Designing a minibinder against an acyl-CoA thioesterase

The target was an acyl-CoA thioesterase from Pseudomonadota, an enzyme of the kind that hydrolyses acyl-CoA thioesters. Its site comprised an exposed beta strand, a neighbouring helical surface rich in aromatic residues, and nearby loops.

Target sequence: MKFTREITVRFEHCDAAGLMFYPRFFGLVNEMVEDWFAALGFSFRQMHLEAKKGVPTVKFDAQFGRPARMGDKLTQTLHMQEIGGASCTLKHEASVDGAPVAQFEQVIVYVDLAGMGPEPWPEPLRKAMAAYQERA

Starting binder, 65 residues: RRRRYRIVVKPADSDLVEAVAEAVEAEPDRFFQIDPPDDREVVVVITQTGPNSLSIEFRFRPAED

This is the structural model for those sequences.
């Protein structure tokens, strides 16, 4: 399945012409990841403050399409393309009225915050993430 | 001691890549959601891959003194 949210493109997201400024998408993508982990039952508070773990990004690939405008309802979707022992690849799509606006592939790694060492996904978390994997 | 982010852009004359590089400098936490430890730096490599596409790699390495 896909994790989905809708946001309104705000004044703060836009350039002087009222078009969404491309770098702002990366903040929205990372908000999706934070919200996704919270929905899985493994919030960033639990990970960072309690368990001392994190899921930093090691790579983004971004493709931008038609512009989004101030006031548009932007639909974001996230699903998991693949998962490794300590990493996973996420696919993000952003659209307005069904028309593609941007796409991202994002690689995140589960790490111990003290040394930035990769660690295996905890099995309960890996199992919860699997519900969002794209079918082969 | 401040964490170190070092940004490399390819190519240097791309408006798209430059806009993203400036955003990373201003608010790195929106792109890399943890601070590296004091003995590490993050090299951020931003590459234009097409007219409206790019990649960002976050390379984690020992900090140099």
């Amino acid at each position: 399945m896909k994790f989905t949210r809708e946001i309104t493109v705000r004044f703060e997201h836009c350039d002087a012409a009222g078009l969404m400024f491309y770098p702002r998408f990366f903040g929205l993508v990372n908000e999706m990841v934070e919200d996704w982990f919270a929905a899985l039952g493994f919030s960033f508070r639990q990970m960072h403050l309690e368990a001392k773990k994190g899921v930093p990004t090691v790579k983004f690939d971004a493709q931008f399409g038609r512009p989004a405008r101030m006031g548009d309802k932007l639909t974001q979707t996230l699903h998991m393309q693949e998962i490794g022992g300590a990493s996973c690849t996420l696919k993000h799509e952003a659209s307005v009225d069904g028309a593609p606006v941007a796409q991202f592939e994002q690689v995140i790694v589960y790490v111990d915050l003290a040394g930035m060492g990769p660690e295996p996904w905890p099995e309960p978390l890996r199992k919860a993430m699997a519900a969002y994997q794209e079918r082969a | 001691r401040r964490r170190r982010y070092r940004i490399v852009v390819k190519p240097a004359d791309s408006d798209l890549v430059e806009a993203v590089a400036e955003a990373v400098e201003a608010e790195p936490d929106r792109f890399f959601q943890i601070d590296p430890p004091d003995d590490r730096e993050v090299v951020v490599v931003i590459t234009q891959t097409g007219p409206n596409s790019l990649s960002i790699e976050f390379r984690f390495r020992p900090a140099e003194d």

All structures and binding outcomes here were computed, with no experimental affinity data behind them.

Initially, the binder's third strand paired with the target's, forming backbone hydrogen bonds to target Val58, Phe60, Ala62 and Phe64. Its first helix lay against target Phe21, Tyr22, Pro23 and Phe26, and the following loop reached target Asn30, His48, Pro56 and Met116. Each mutant was built on, and compared with, the best design so far, and only improvements were carried forward.

Changing binder Gln33 to Asn increased predicted affinity. Both amides rested against target Asn30, but with the shorter one, binder Phe32 gained a backbone hydrogen bond with target Thr57, and binder Arg40 bonded to the backbone of target Gly115. Removing a methylene may have let the loop settle closer. Asn33 was kept.

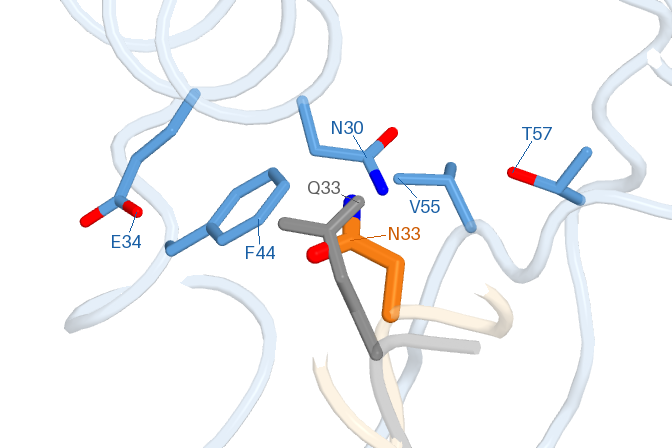
Binder Gln33 (gray) to Asn (orange), with target Asn30, Phe44, Val55 and Thr57 in blue. The close-ups each come from a single predicted structure, whose polar contacts are dashed; the text goes by what most predictions agree on, which may be fewer bonds.

Val24 to Ala, Ser55 to Thr and Arg59 to Thr were evaluated together in the binder, and the prediction was unfavorable. On the third strand, Thr55 hydrogen bonded to target Asp61, which serine had only grazed, but binder Phe32 lost its hold on target Pro56 and Thr57. The other two positions had no lasting target contact, so any effect from them was presumably indirect.

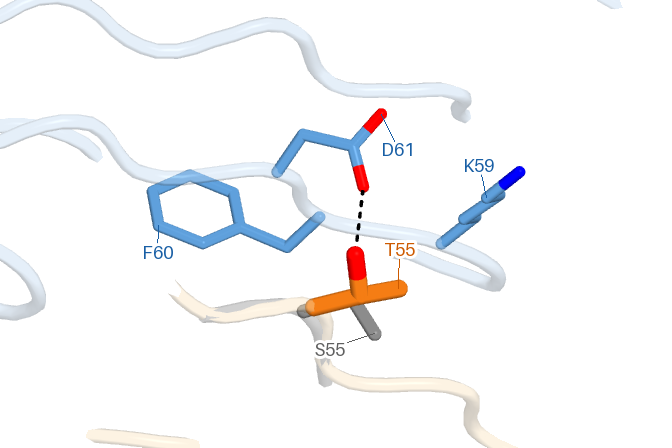
Binder Ser55 to Thr, beside target Lys59, Phe60 and Asp61.

Predicted affinity for the mutant with Asn33 to Gln, Ile34 to Val and Ser55 to Thr stayed about the same. The smaller valine lost target His48, while the glutamine reached target Phe44 and the threonine leaned on target Lys59 and Asp61. Gains and losses may have cancelled, and the changes were set aside.

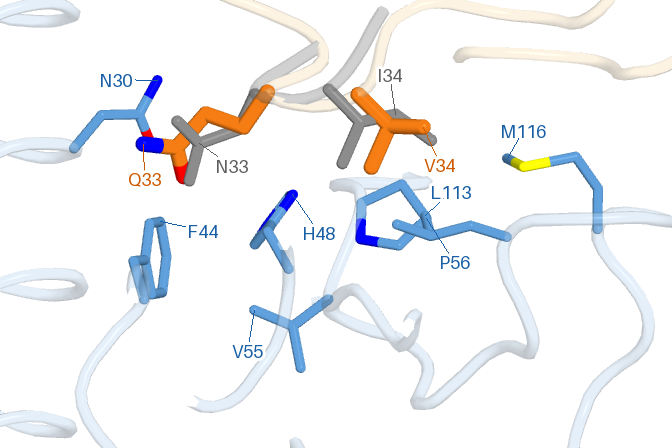
Binder Ile34 to Val and Asn33 to Gln, near target Asn30, Phe44, His48 and Pro56.

Introducing Phe31 to His, Phe32 to Tyr and Phe58 to Ile into the binder sharply decreased its predicted affinity. His31 kept target Phe26 but lost a backbone hydrogen bond to target Asn30, and Tyr32 only skimmed target Pro56 and Thr57. Ile58 preserved the strand pairing but no longer reached target Phe60. No single change could be blamed.

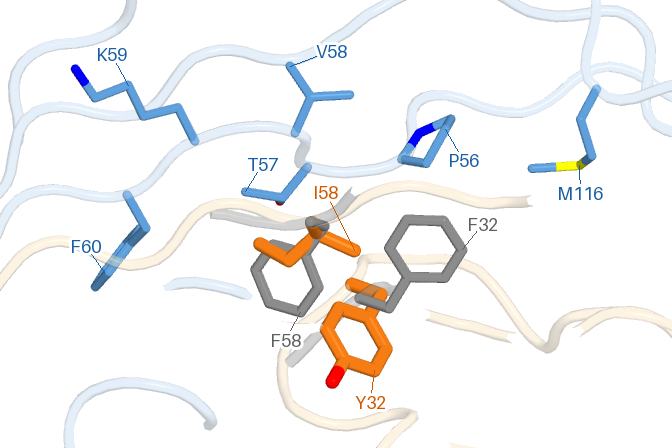
Binder Phe58 to Ile and Phe32 to Tyr, with target Pro56, Thr57, Val58 and Phe60.

For binder Pro51 to Glu, the computed effect on binding was neutral. Neither residue engaged the target from this loop position. Binder Phe31 gained a backbone hydrogen bond to target Thr57 without evident benefit, and the proline stayed.

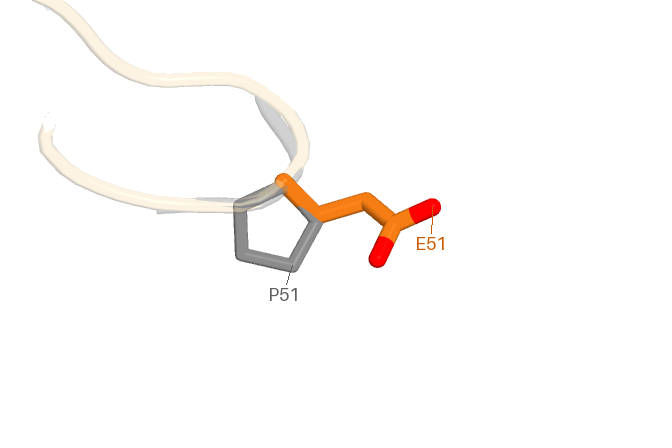
Binder Pro51 to Glu, with no target residue near enough to draw.

Predicted affinity for the mutant with Ile7 to Val and Phe60 to Tyr went down. On the third strand, the tyrosine kept target Met116, added target Pro56 and hydrogen bonded to the backbone of target Thr57, while binder Phe32 lost those last two partners. Binder position 7 lay outside the interface, although trimming it might have disturbed the fold.

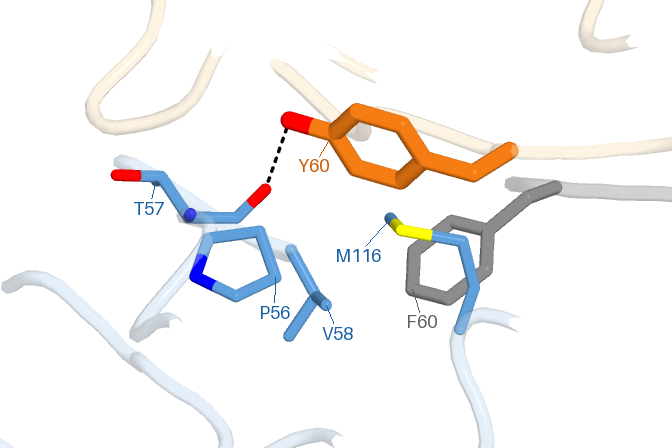
Binder Phe60 to Tyr, near target Pro56, Thr57 and Met116.

Introducing Ala23 to Glu and Phe60 to Tyr into the binder increased its predicted affinity. From the helix, Glu23 retained alanine's contact with target Pro23 and added a salt bridge to target Arg24. Binder Tyr60 again spanned target Pro56 and Met116, and binder Leu16 gained a backbone hydrogen bond to target Tyr22. Since the tyrosine had just appeared in a poorer mutant, the charge pair seemed the likelier cause, though it was never tried alone. Both changes were kept.

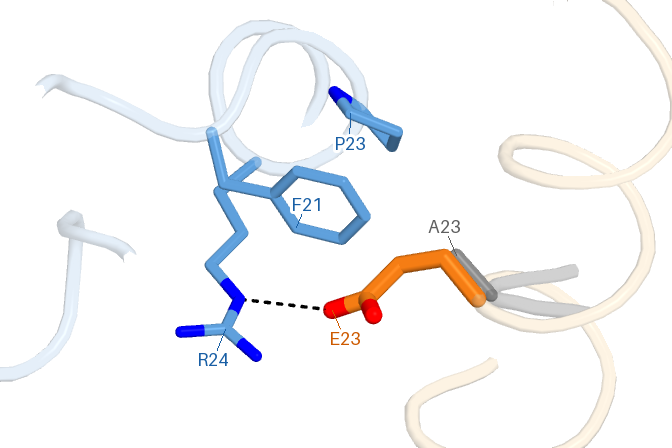
Binder Ala23 to Glu, beside target Phe21, Pro23 and Arg24.

Binder Pro37 to Ala, Phe58 to Leu and Tyr60 to Arg were assessed together, and the prediction was unfavorable. The alanine lost target Met116, the leucine lost target Thr57 and Phe60, and the arginine found no stable partner. Each change gave up a ring that had covered largely nonpolar surface, a plausible reason for the decline.

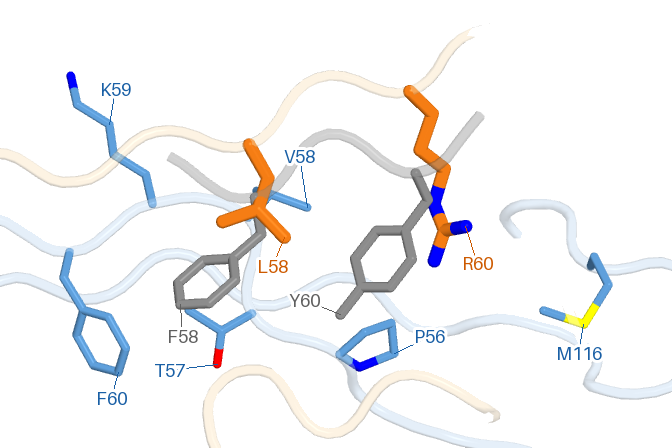
Binder Phe58 to Leu and Tyr60 to Arg, with target Pro56, Val58, Phe60 and Met116.

Predicted affinity for the mutant with Leu54 to Gln, Glu57 to Tyr and Phe58 to Leu fell steeply. The strands still paired, but polar Gln54 lost side-chain contact with target Ala62 and Phe64, and Leu58 again missed target Phe60. A new hydrogen bond from Tyr57 to target Lys59 apparently could not compensate.

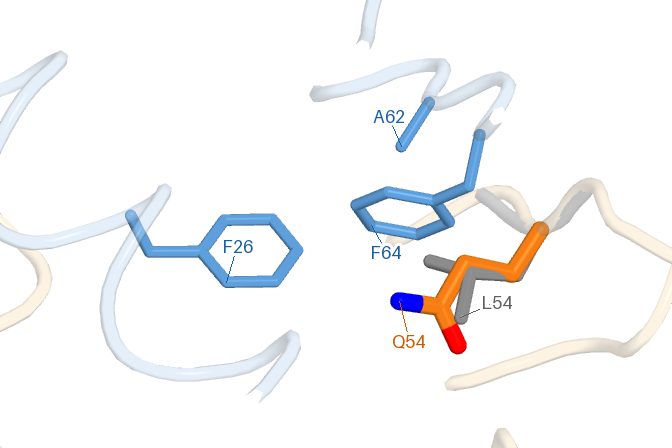
Binder Leu54 to Gln, near target Phe26, Ala62 and Phe64.

Introducing Phe32 to Ala and Ile34 to Val into the binder loop decreased its modelled affinity. Phe32 had by then only brushed target Asn30, and alanine made a backbone hydrogen bond with target Thr57, but valine lost target His48 and Leu113. Shrinking both side chains may have left the loop poorly supported.

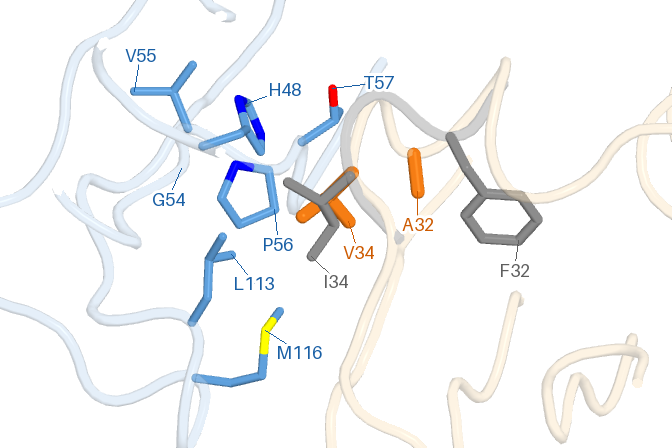
Binder Ile34 to Val and Phe32 to Ala, with target His48, Pro56, Thr57 and Leu113.

For binder Asp29 to Ser, Arg30 to Glu and Asn33 to Gln, the computed effect was strongly unfavorable. Arg30 had formed a salt bridge with target Glu12 and a backbone hydrogen bond with target Gly27, and both vanished with the charge reversal. Gln33 traded asparagine's hydrogen bonds to target Val55 and Thr57 for one to target Asn30. Binder position 29 stayed clear of the target, so the lost loop anchors probably mattered more.

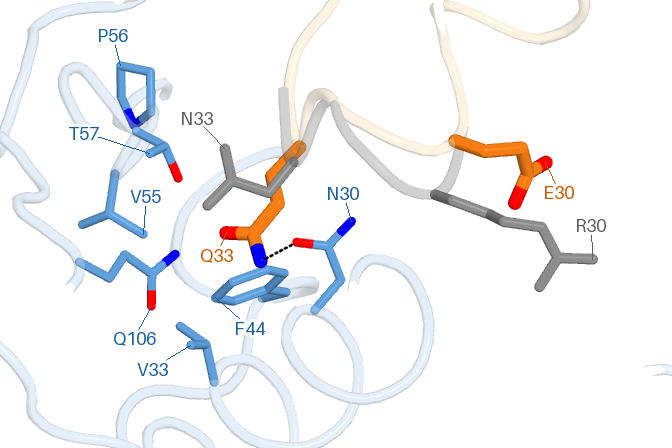
Binder Asn33 to Gln and Arg30 to Glu, near target Asn30, Phe44, Val55 and Thr57.

Predicted affinity for the mutant with Phe32 to His, Asn52 to Phe and Phe58 to Leu dropped. The first two changes left their own contacts as they were. Leu58 lost target Phe60, and binder Arg30 lost its salt bridge to target Glu12, either of which could have contributed.

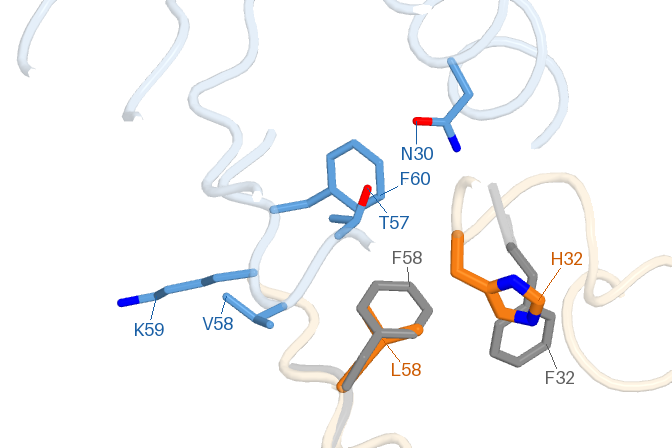
Binder Phe58 to Leu and Phe32 to His, with target Asn30, Thr57, Val58 and Phe60.

Introducing Leu16 to Met, Glu23 to Ser and Tyr60 to Lys into the binder greatly decreased its expected affinity. The methionine reached target Phe64 but lost the backbone hydrogen bond to target Tyr22. Serine could not form the salt bridge with target Arg24, and lysine let go of target Pro56 and Met116, a nonpolar patch probably ill suited to a charged side chain.

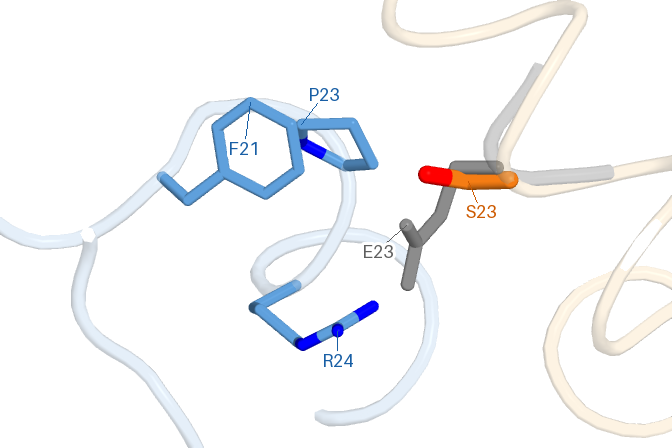
Binder Glu23 to Ser, beside target Phe21, Pro23 and Arg24.

Binder Ser53 to Asp, Leu54 to Val and Tyr60 to His were evaluated together, and the prediction was strongly unfavorable. Aspartate touched target Gln63 as serine had, but valine's side chain fell short of target Ala62 and Phe64, and histidine kept target Met116 while losing target Pro56. Poorer hydrophobic coverage was a likely explanation.

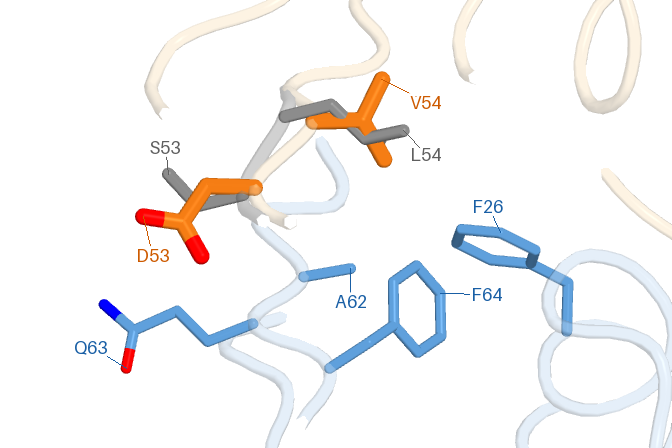
Binder Leu54 to Val and Ser53 to Asp, near target Ala62, Gln63 and Phe64.

Predicted affinity for the mutant with Arg30 to Asp and Ser55 to Thr went down. Aspartate kept the backbone hydrogen bond to target Asn30 but lost arginine's contacts with target Glu12, Arg24 and Gly27. Thr55 again bonded to target Asp61. As with glutamate, an acid seemed a poor substitute for this arginine.

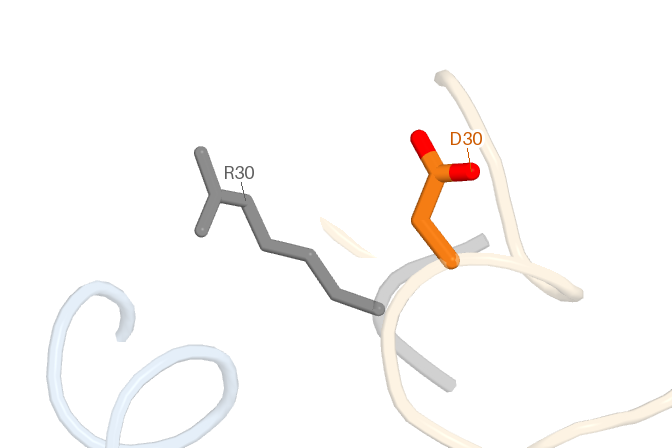
Binder Arg30 to Asp, with the old binder superimposed on the new pose and no target residue near enough to draw.

Introducing Ile34 to Val, Arg40 to Ile and Ser55 to Arg into the binder increased its predicted affinity. Where serine had scarcely reached, Arg55 formed a salt bridge with target Asp61, despite the like charge of target Lys59 nearby. On the second strand, Ile40 gave up a hydrogen bond to target Gly115 but offered target Met116 a nonpolar neighbour. Val34 lost only target Leu113, and binder Pro36 and Pro37 gained target Met116 and Ala114, respectively. The salt bridge and snugger packing may both have helped, and all three changes were kept.

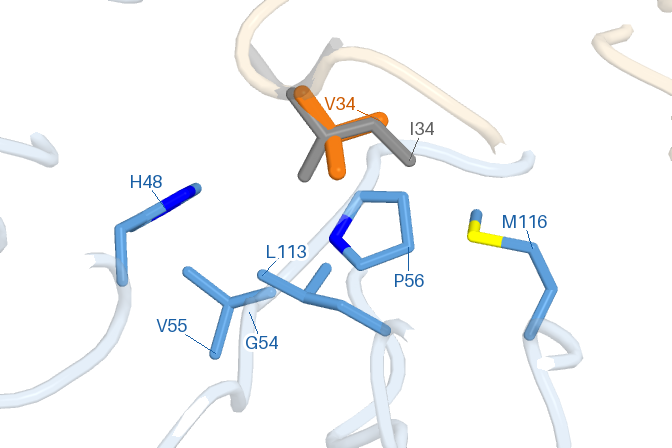
Binder Ile34 to Val, with target His48, Pro56, Leu113 and Met116.

For Asp15 to Trp in the binder helix, the computed effect was unfavorable. The indole lay against target Tyr22, which aspartate had only grazed, but binder Leu16 lost its hydrogen bond to that tyrosine and binder Val20 lost touch with it. The bulky ring may have displaced the helix.

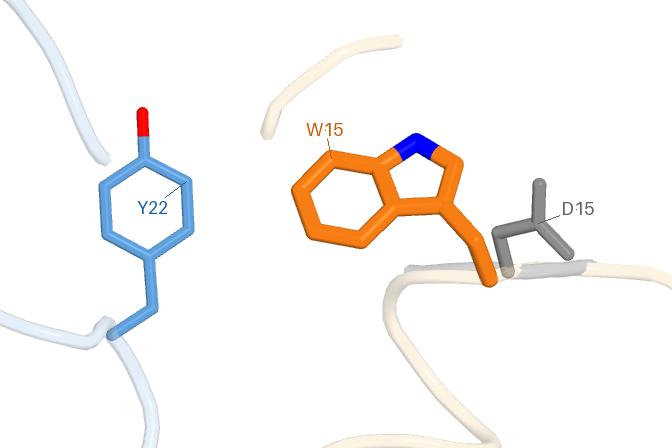
Binder Asp15 to Trp, beside target Tyr22.

Predicted affinity for the Leu54 to Phe mutant fell sharply. The ring kept target Ala62 and Phe64 and added target Phe26, so its own contacts did not explain the result. Binder Val20, however, came away from target Tyr22 and Pro23, suggesting that the extra bulk unseated the helix.

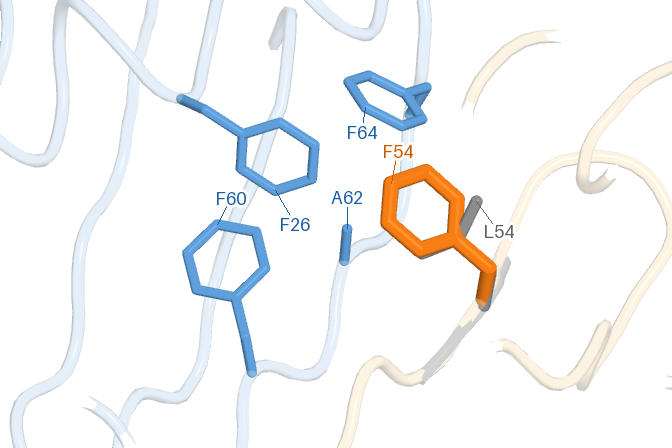
Binder Leu54 to Phe, among target Phe26, Phe60, Ala62 and Phe64.

Changing binder Phe58 to Leu alone greatly decreased predicted affinity. Leucine kept the backbone pairing with target Val58 but lost target Phe60, and binder Arg30 parted from target Glu12. Every aliphatic replacement here had lost that same aromatic partner, which suggested that the ring's reach mattered.

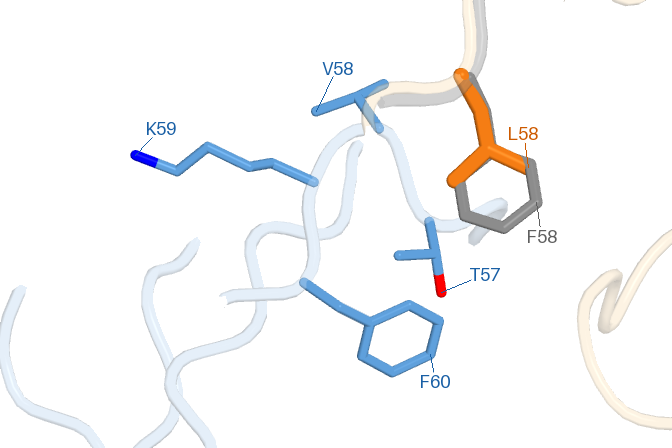
Binder Phe58 to Leu, with target Thr57, Val58, Lys59 and Phe60.

The best design overall carried Ala23 to Glu, Gln33 to Asn, Ile34 to Val, Arg40 to Ile, Ser55 to Arg and Phe60 to Tyr. It was predicted to be far better than the start, with a confidently modelled interface.

Final sequence: RRRRYRIVVKPADSDLVEAVAEEVEAEPDRFFNVDPPDDIEVVVVITQTGPNSLRIEFRYRPAED

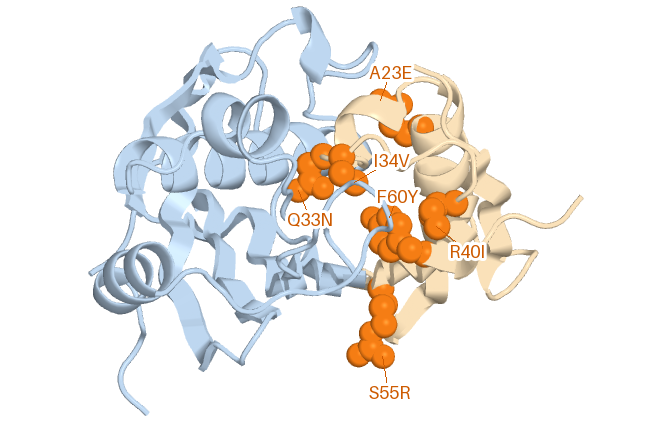
The final complex, with the target pale blue, the binder pale orange and side chains that differ from the start as orange spheres.

The predictions favored a binder strand paired with the target's and carrying well-fitted side chains: Leu54 against target Ala62 and Phe64, Ile56 and Phe58 against target Phe60, and an aromatic residue at 60 over target Pro56 and Met116. Around that core, they favored binder Glu23, Arg30 and Arg55 opposite target Arg24, Glu12 and Asp61, respectively, though these charges were only varied alongside other changes. They also favored the short amide of binder Asn33 and nonpolar neighbours for target Met116. They disfavored a smaller, larger or polar residue at binder position 54, an aliphatic one at 58 and tryptophan at 15, as well as mutants with an acid at 30 or a basic residue at 60. New contacts often brought no predicted gain when the binder's helix or loop lost its seating elsewhere.